# Nanobody mutants against a cytokinin phosphoribohydrolase

The target is cytokinin riboside 5'-monophosphate phosphoribohydrolase.

Target sequence: MRRVCVFCGSSMGLSPVYAEAAAALGKLLAQRGIGLVYGGASVGTMGAVADAALAAGGEVIGVIPEALSSVEIAHGGLSELHVVADMHQRKAKMAALSDGFLALPGGAGTLEELFEVWTWAQLGLHGKPIGLVDVAGYYRGLVDFADHMVTEGFLGAGYRDLLLVDADVSALLDRFAEYEPPAPPKWS

Starting nanobody, numbered sequentially along its chain: EVQLVESGGGVVQPGGSLRLSCAASGSSISLSLMAWYRQAPGKQRELVALINIDGRTNSADSVKGRFTISRVNAKDTVYLQMNSLRPEDTALYYCYMLQNERGEVLEYWGQGTLVTVSS

Modelled complex:
């Protein structure tokens, strides 16, 4: 596993626990020799994960749309920064550079990114692992609703199982290292 | 406009080899699932092999060990190396591309290249 894409927010949230988890993730990726791919911003938990990875000597690659560069304040100290035309190209580039995806706590934009790669996995477009970092129970409601989708017949149990959930980032990365994607839909 | 153009079909004896090529234009293949399908006369189109965006491949049992799909994203080209060809491999071979763009599933098909395996 060479690189992991991290989806996270442009804000810090109301508790210091979110920034602390972002920094811990950035440090852990660098200590494991895993490159960080992220949104390229210097603000919020995006900045926290990037700064921590860089401080620990890690590779950090950012991808930021030109129109958002001033609002998110593009990070000036990254290993690489890719400026792209729009959010569509941002998500596509981040996915292409990455061997797996992690979502930290964040808002609707973070969830949009998560749901896109989760949908891509269902379609068989990629076989990369997807993890949801449940910091301080932030994602309990989302996981409960995803399970509810399965119960109500709107989501297959196998599709739900593509989403790995843990509060322990080290455990998620261990599961990523062992990950075996299911057969593409055309064969199963 | 996205176009897929297949080439490399022809007539070959049993046990022979062919390499099919599929050149894409109007879109990069780097974030696309690419596949080869085939349709023999009087039969339904069937999936032969696929390759996803991370390079992981799957093949139909009937061609496993004989056919290899590959991609060169820098050339926007997908290949099907066909070895140990058999008469039952005779078919029109189609290139297929699947994308998901802004939540929309986009599918593209080539016009096909004919492979005939006969003595």
């Amino acid at each position: 596993m060479r690189r992991v894409c991290v989806f996270c927010g442009s804000s810090m949230g109301l508790s210091p626990v979110y920034a602390e988890a972002a920094a811990a993730l950035g440090k852990l990726l660098a200590q494991r020799g895993i490159g960080l791919v992220y949104g390229g911003a210097s603000v919020g938990t995006m900045g926290a994960v990037a700064d921590a990875a860089l401080a620990a000597g890690g590779e950090v690659i950012g991808v930021i749309p030109e129109a958002l560069s001033s609002v998110e304040i593009a990070h000036g100290g990254l290993s690489e920064l890719h400026v792209v035309a729009d959010m569509h190209q941002r998500k596509a580039k981040m996915a292409a550079l990455s061997d797996g995806f992690l979502a930290l706590p964040g808002g609707a934009g973070t969830l949009e990114e998560l749901f896109e790669v989760w949908t891509w996995a269902q379609l068989g477009l990629h076989g990369k692992p997807i993890g949801l970092v449940d910091v301080a129970g932030y994602y309990r409601g989302l996981v409960d609703f995803a399970d509810h989708m399965v119960t109500e017949g709107f989501l297959g149990a196998g599709y739900r199982d593509l989403l790995l959930v843990d509060a322990d980032v080290s455990a998620l990365l261990d599961r990523f290292a062992e990950y075996e994607p299911p057969a593409p839909p055309k064969w199963s | 406009e996205v176009q897929l153009v297949e080439s490399g079909g022809g007539v070959v004896q049993p046990g022979g080899s062919l390499r099919l090529s599929c050149a894409a234009s109007g879109s990069s293949i780097s974030l696309s699932l690419m596949a080869w399908y085939r349709q023999a006369p009087g039969k339904q189109r069937e999936l032969v092999a696929l390759i996803n965006i991370d390079g992981r491949t799957n093949s139909a049992d009937s061609v496993k060990g004989r056919f290899t799909i590959s991609r060169v994203n820098a050339k926007d080209t997908v290949y099907l190396q066909m070895n140990s060809l058999r008469p039952e491999d005779t078919a029109l071979y189609y290139c297929y591309m699947l994308q998901n763009e802004r939540g929309e599933v986009l599918e593209y098909w080539g016009q096909g290249t004919l492979v005939t395996v006969s003595s």

All structures here are computed, and every effect on binding is judged from those models rather than measured.

## CDR2 and the target's Leu125–Lys128 loop

Predicted binding deteriorates after the replacements Leu50Ile and Asp54Pro, so the starting design remains the reference. In the reference, Leu50 rests on the target's Pro184 and Trp187, while Asp54 hydrogen-bonds to the backbone of target Gly127 and lies against Lys128. The mutant has no reliable pose. Proline cannot make that side-chain hydrogen bond and restricts the backbone, a possible cause, though the branching of Ile50 could also matter.

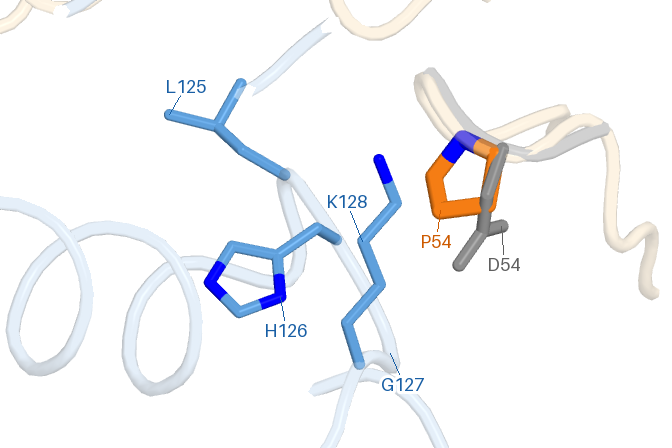
Asp54Pro laid onto the reference pose near target Leu125 to Lys128, with the old side chain gray, the new one orange and target residues blue. Dashes in these pictures mark polar contacts in a single prediction; the description keeps to bonds found in a majority of the models.

With Ile53Val, Asp54Glu and Ser59Arg, the modelled interface is plausibly less stable. Reference Ile53 shares a backbone hydrogen bond with target Leu125 and leans on Leu125 and His126, whereas Ser59 only grazes target Trp187. No dependable placement emerges for the mutant. Valine shortens a packing side chain and glutamate pushes the carboxylate farther out, so this loop may be sensitive to reach as well as charge.

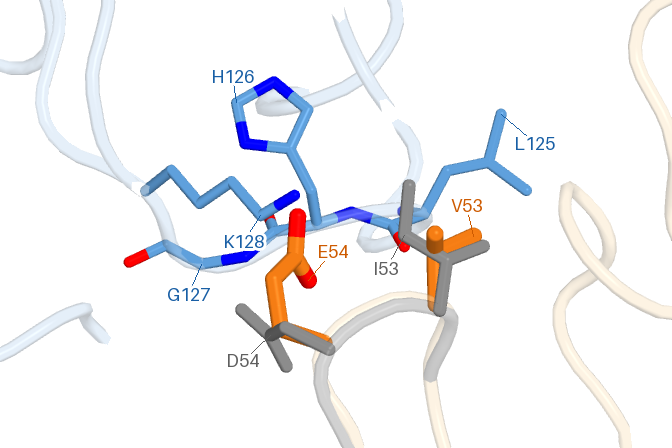
Asp54Glu and Ile53Val laid onto the reference pose beside target Leu125, His126, Gly127 and Lys128.

## CDR1, CDR3 and the edge of CDR2

As a result of Leu31Arg, Asn100Val and Arg102Lys, predicted affinity is lost. In the reference, Leu31 touches target Ala92, Asn100 sits against target Trp120 and Leu123, and Arg102 forms a salt bridge with target Asp86 while touching His88. The mutant's position is uncertain. A long, charged arginine seems a poor partner for a small nonpolar alanine, but its effect cannot be separated from the others.

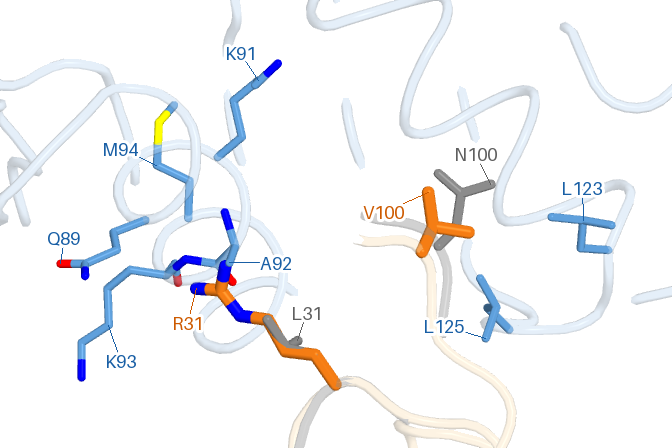
Asn100Val and Leu31Arg laid onto the reference pose, with target residues including Lys91, Ala92, Leu123 and Leu125.

Carrying Leu31Phe, Leu33Gln, Arg56Ser and Asn100Leu, the nanobody is predicted to be a weaker binder than the reference, and it finds no settled pose. Before replacement, Leu33 brushes target Gly124 and Leu125, and Arg56 lies on target Pro181. Serine probably cannot reach that proline, while Phe31 and Leu100 may crowd the target helices bearing Ala92 and Trp120.

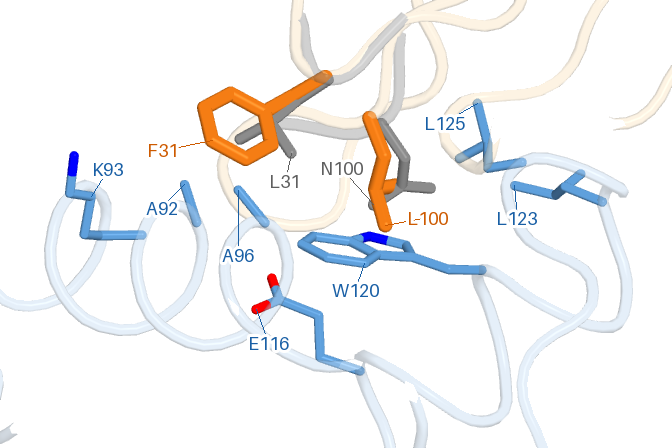
Asn100Leu and Leu31Phe laid onto the reference pose, with target residues including Ala92, Trp120, Leu123 and Leu125.

Checked in silico, Arg56Tyr with Asn100Leu and Arg102Gly looks like a downgrade. Glycine removes the side chain that pairs with target Asp86, and leucine again replaces the polar amide beside target Trp120 and Leu123. That nonpolar patch might seem to invite leucine, but this mutant cannot be placed with confidence either, so shape may count for more than hydrophobicity.

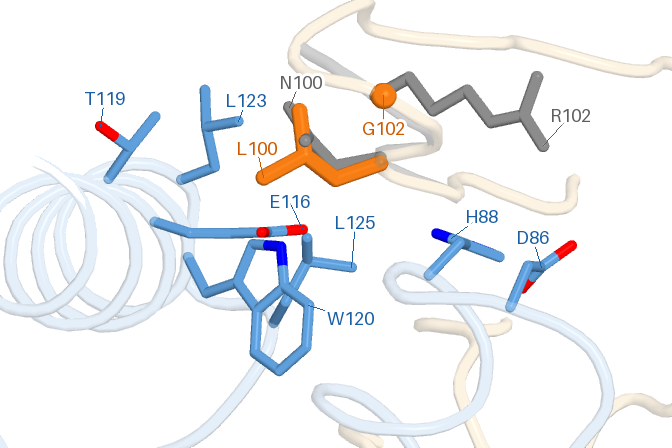
Asn100Leu and Arg102Gly with target residues including Asp86, His88, Trp120 and Leu123.

As a variant of the reference, the mutant with Arg56Phe, Ser59Asp and Glu101Asp is a weaker binder in the prediction. The original residues meet target Pro181, the fringe of Trp187, and His88, respectively. Aromatic rings often stack well on proline, but no trustworthy pose shows Phe56 doing so. The contacts do not reveal which replacement is responsible.

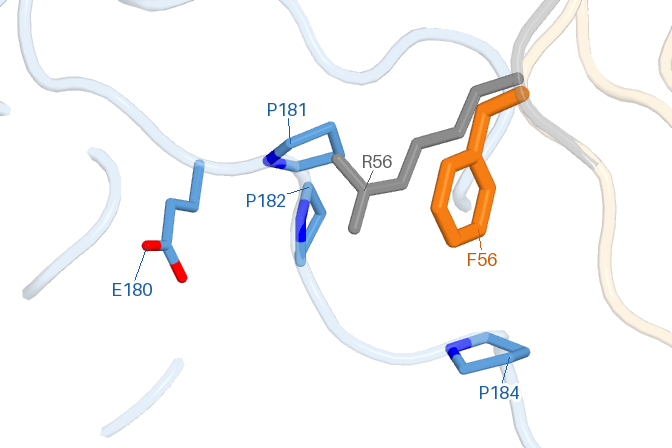
Arg56Phe beside target Glu180, Pro181, Pro182 and Pro184.

## Positions 53, 50 and 58

Predicted binding improves greatly after Ser30Asp and Ile53Met, and this mutant becomes the reference. Position 30 has no persistent target contact as either residue. Met53 keeps the backbone hydrogen bond to target Leu125 and the packing against Leu125 and His126. Flexible, unbranched methionine may settle into this loop more easily than isoleucine, but unchanged partners do not explain so large a gain, and Asp30 could contribute indirectly.

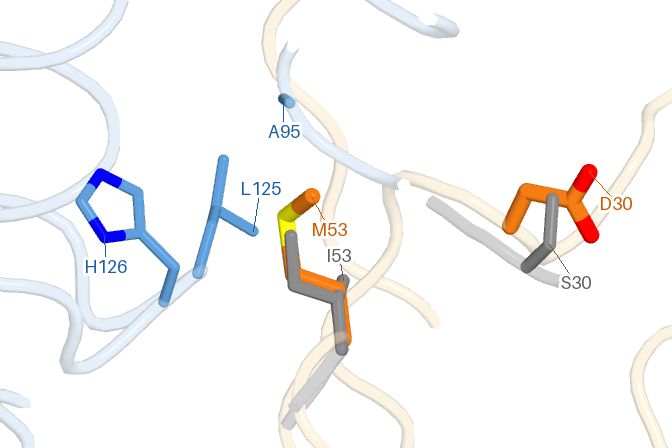
Ile53Met and Ser30Asp with target Ala95, Leu125 and His126.

With Met53Phe, Arg56Phe and Asn100Met, the modelled interface is plausibly far less stable. Phe53 retains methionine's contacts and also reaches target Trp120. Met100 spreads from target Leu123, asparagine's partner in the current reference, onto Thr119 and Trp120. Phe56 trades target Pro181 for Pro184, which the binder's Asn58 no longer touches. The larger groups may be displacing their neighbours, so broader contact need not mean a better fit.

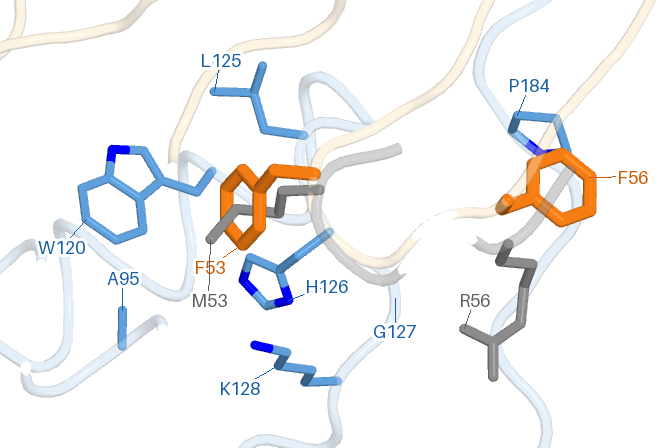
Met53Phe and Arg56Phe with target residues including Trp120, Leu125, His126 and Pro184.

As a result of Leu50Ser and Asn58Leu, much predicted affinity is lost. Both reference residues rest on target Pro184 and Trp187. The pair of replacements shrinks one side chain and moves the hydrophobic group from position 50 to 58. On this background no credible pose results, so there are no new contacts to explain the loss.

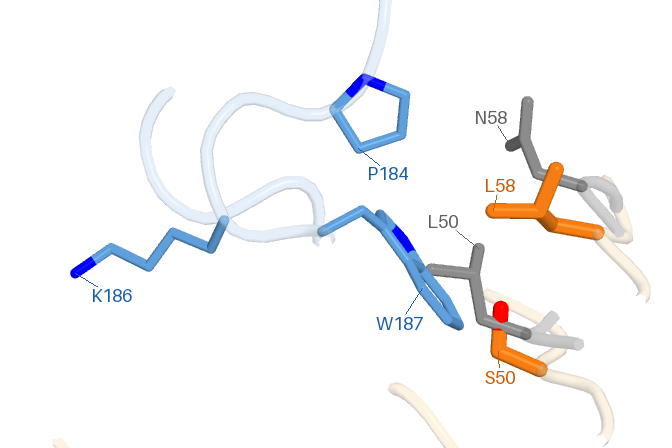
Leu50Ser and Asn58Leu near target Pro184, Lys186 and Trp187.

## CDR3 beside the target's Leu123

Carrying Asp30Ile, Asn58Lys, Asn100Asp and Arg102Gly, the nanobody is predicted to bind more weakly than the reference. Position 30 stays out of contact. Lys58 keeps target Trp187 but gives up Pro184, and Asp100 touches target Trp120 as well as Leu123. Arg102 only skims target His88 and Glu116 in this reference, so glycine forfeits little direct contact. The binder's Leu98 meets target Lys186 as Leu47 leaves it. Placing charges against nonpolar surfaces at 58 and 100 may be the cost.

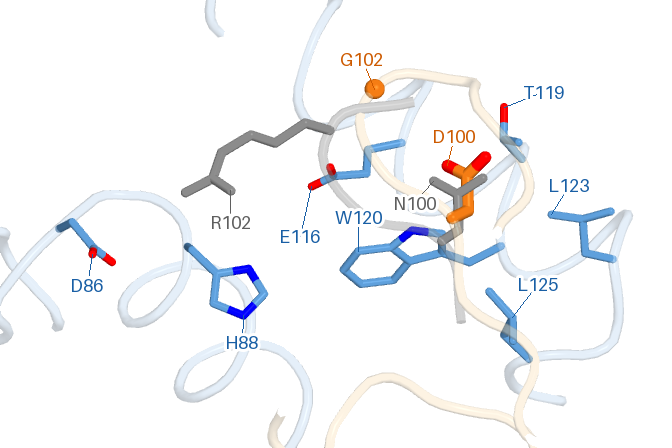
Asn100Asp and Arg102Gly with target residues including His88, Glu116, Trp120 and Leu123.

Checked in silico, Leu98Lys with Gln99Met looks like a downgrade. Lys98 keeps leucine's contact with target Leu125 and adds a hydrogen bond to the backbone of target Leu123. Met99 grazes Leu125, where glutamine has no lasting contact. Elsewhere, the binder's Leu47 and Leu50 both lose target Trp187, and Asn58 swaps packing on target Pro184 for a hydrogen bond to its backbone and contact with Lys186. The new polar bonds apparently fail to repay the uncovering of the tryptophan.

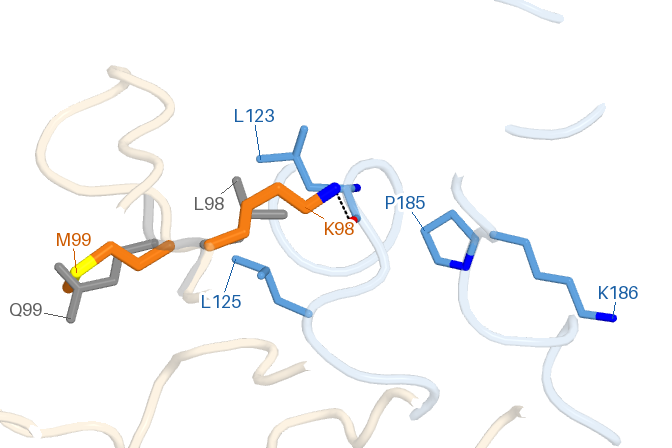
Leu98Lys and Gln99Met with target Leu123, Leu125, Pro185 and Lys186.

As a variant of the reference, the mutant with Asn58Asp, Leu98Lys and Asn100Ala is a weaker binder by prediction. Asp58 lets go of target Pro184 and Trp187. Lys98 again bonds to the target's Leu123 backbone but no longer rests on Leu125, and Ala100 only brushes target Trp120, Leu123 and Leu125. The binder's Leu47 and Tyr96 lose target Lys186, including the tyrosine's hydrogen bond. Both Lys98 mutants loosen the hold on the target's C-terminal end, perhaps because a positive charge is unwelcome near Lys186.

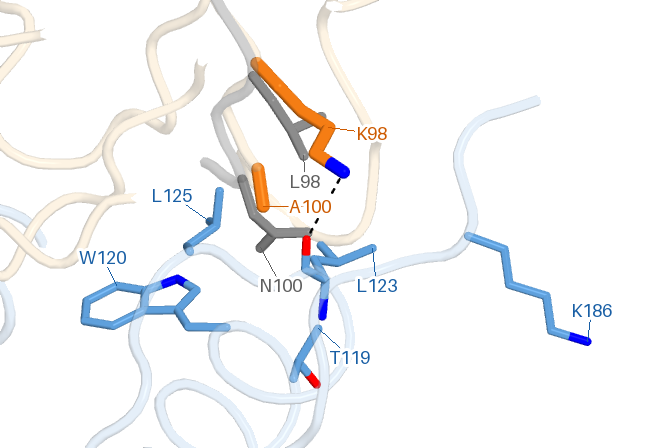
Asn100Ala and Leu98Lys with target Thr119, Trp120, Leu123, Leu125 and Lys186.

## The CDR1 and CDR2 face

Predicted binding deteriorates sharply after Ser32Met, Asn52Arg, Asn58Asp and Gln99Tyr, and the mutant has no well-defined pose. In the reference, Asn52 nestles against target Leu125 and His126, Ser32 grazes Leu125, and Gln99 stays clear. All three become larger, which may crowd the target loop. Asp58 also puts a charge where asparagine covers target Pro184 and Trp187.

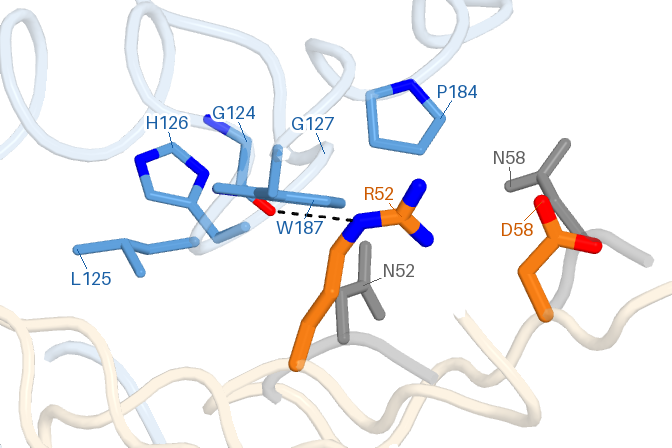
Asn52Arg and Asn58Asp with target residues including Leu125, His126, Pro184 and Trp187.

With Leu33Ser, Leu50Ser, Asn52Tyr and Asn58Tyr, the modelled interface is plausibly far less stable, again without a reliable pose. Serines replace the leucines beside target Gly124 and Leu125 and on target Pro184 and Trp187, while large rings replace compact amides. Both enlargements of Asn52 accompany heavy losses, which suggests limited room by target His126, although neither is tested alone.

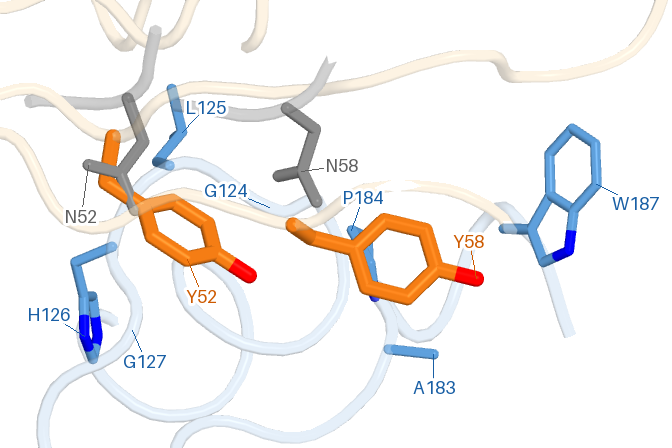
Asn52Tyr and Asn58Tyr with target residues including Leu125, His126, Pro184 and Trp187.

As a result of Leu31Val, Leu50Ser, Asn58Leu and Asn100Ala, considerable predicted affinity is gained, and this mutant becomes the reference. Val31 keeps leucine's contacts with target Ala92 and Trp120. Ser50 leaves target Pro184 but still touches Trp187 and now hydrogen-bonds to it, while Leu58 covers target Ala183, Pro184 and Trp187. Ala100 exchanges packing on target Leu123 for a hydrogen bond from its own backbone to Trp120. The binder's Leu33 gains target Pro184 and Met53 gains Ala95, though Asn52 loses Leu125.

Ser50 and Leu58 fare very poorly as a pair on the same background, so the difference lies in adding Val31, Ala100 or both. Smaller side chains near target Trp120 may let the nanobody seat itself so that the pair can engage Trp187.

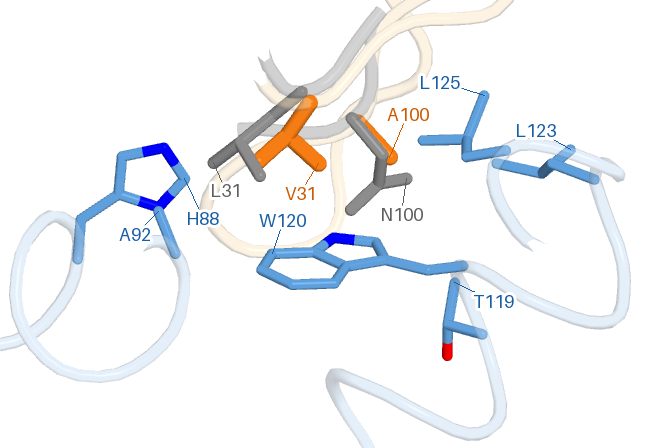
Asn100Ala and Leu31Val with target residues including Ala92, Thr119, Trp120 and Leu123.

Carrying Val31Tyr and Leu58Ile, the nanobody is predicted to be a far weaker binder than the reference. Tyr31 keeps target Ala92 but leaves Trp120 for Lys93 and Ala96. Ile58 holds only target Pro184, giving up Ala183 and Trp187. The binder's Ser50 loses its hydrogen bond to Trp187, Leu33 loses Pro184, and Leu47 loses target Lys186. The bulky ring may lever the binder away, or isoleucine's branching may spoil the fit over the tryptophan.

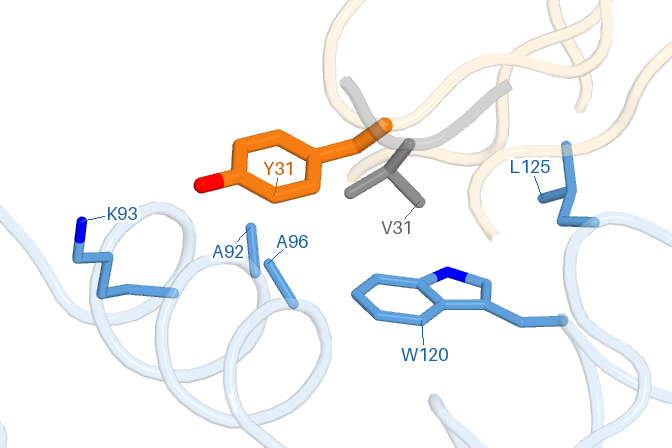
Val31Tyr with target Ala92, Lys93, Ala96, Trp120 and Leu125.

## Along the CDR3 loop

Checked in silico, Gln99Lys with Glu101Asp and Val105Pro looks like an upgrade, and this mutant becomes the reference. Lys99 skims target Leu123 as well as the Leu125 that glutamine grazes. Asp101 drops glutamate's contact with target His88, Pro105 rests on Leu123 as valine does, and the binder's Ala100 loses its backbone bond to target Trp120. These contacts do not explain the gain. Proline may stiffen CDR3 in a useful shape, but that is conjecture.

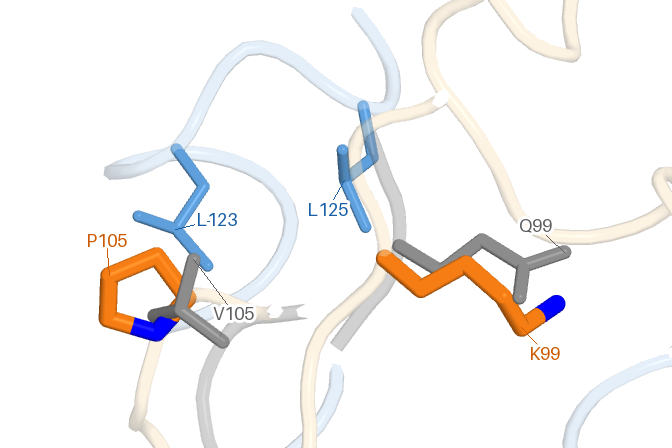
Val105Pro and Gln99Lys beside target Leu123 and Leu125.

## What the target wants from a binder

That last mutant is the best design overall, with a confidently modelled interface and far better predicted binding than the start. It carries Ser30Asp, Leu31Val, Leu50Ser, Ile53Met, Asn58Leu, Gln99Lys, Asn100Ala, Glu101Asp and Val105Pro.

Final sequence: EVQLVESGGGVVQPGGSLRLSCAASGSSIDVSLMAWYRQAPGKQRELVASINMDGRTLSADSVKGRFTISRVNAKDTVYLQMNSLRPEDTALYYCYMLKADRGEPLEYWGQGTLVTVSS

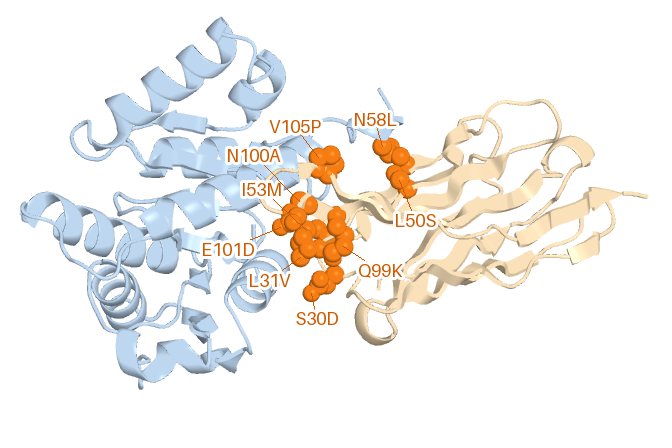
The whole final complex, with the target pale blue, the binder pale orange and side chains that differ from the start as orange spheres.

At the target's Leu125–Lys128 loop, the predictions favor a flexible hydrophobic residue at binder position 53, where methionine packs on Leu125 and His126 and bonds to Leu125 backbone to backbone. They also favor keeping a short acid at 54, which bonds to target Gly127 and forms a salt bridge with Lys128, and a nonpolar Leu98 against target Leu125.

At the target's C-terminal end, they favor surrounding Trp187 with the binder's Leu47, Leu58 and Ala60, plus a small hydrogen-bonding Ser50. The binder's Leu33 and Leu58 cover target Pro184, and Arg56 lies on Pro181. Target Lys186 takes a hydrogen bond from binder Tyr96 and a salt bridge from Glu107.

Near target Ala92, Trp120 and Leu123, they favor compact nonpolar residues: Val31, Ala100 and Pro105. The Ser50 and Leu58 pair is favored only alongside the smaller residues at 31 and 100.

The predictions disfavor mutants with bulky residues at binder positions 31, 52 or 100, aromatic rings at 53 or 56, charges at 58 or 98, or a replaced Asp54. Since every mutant combines replacements, these are tendencies of combinations rather than effects established for single residues.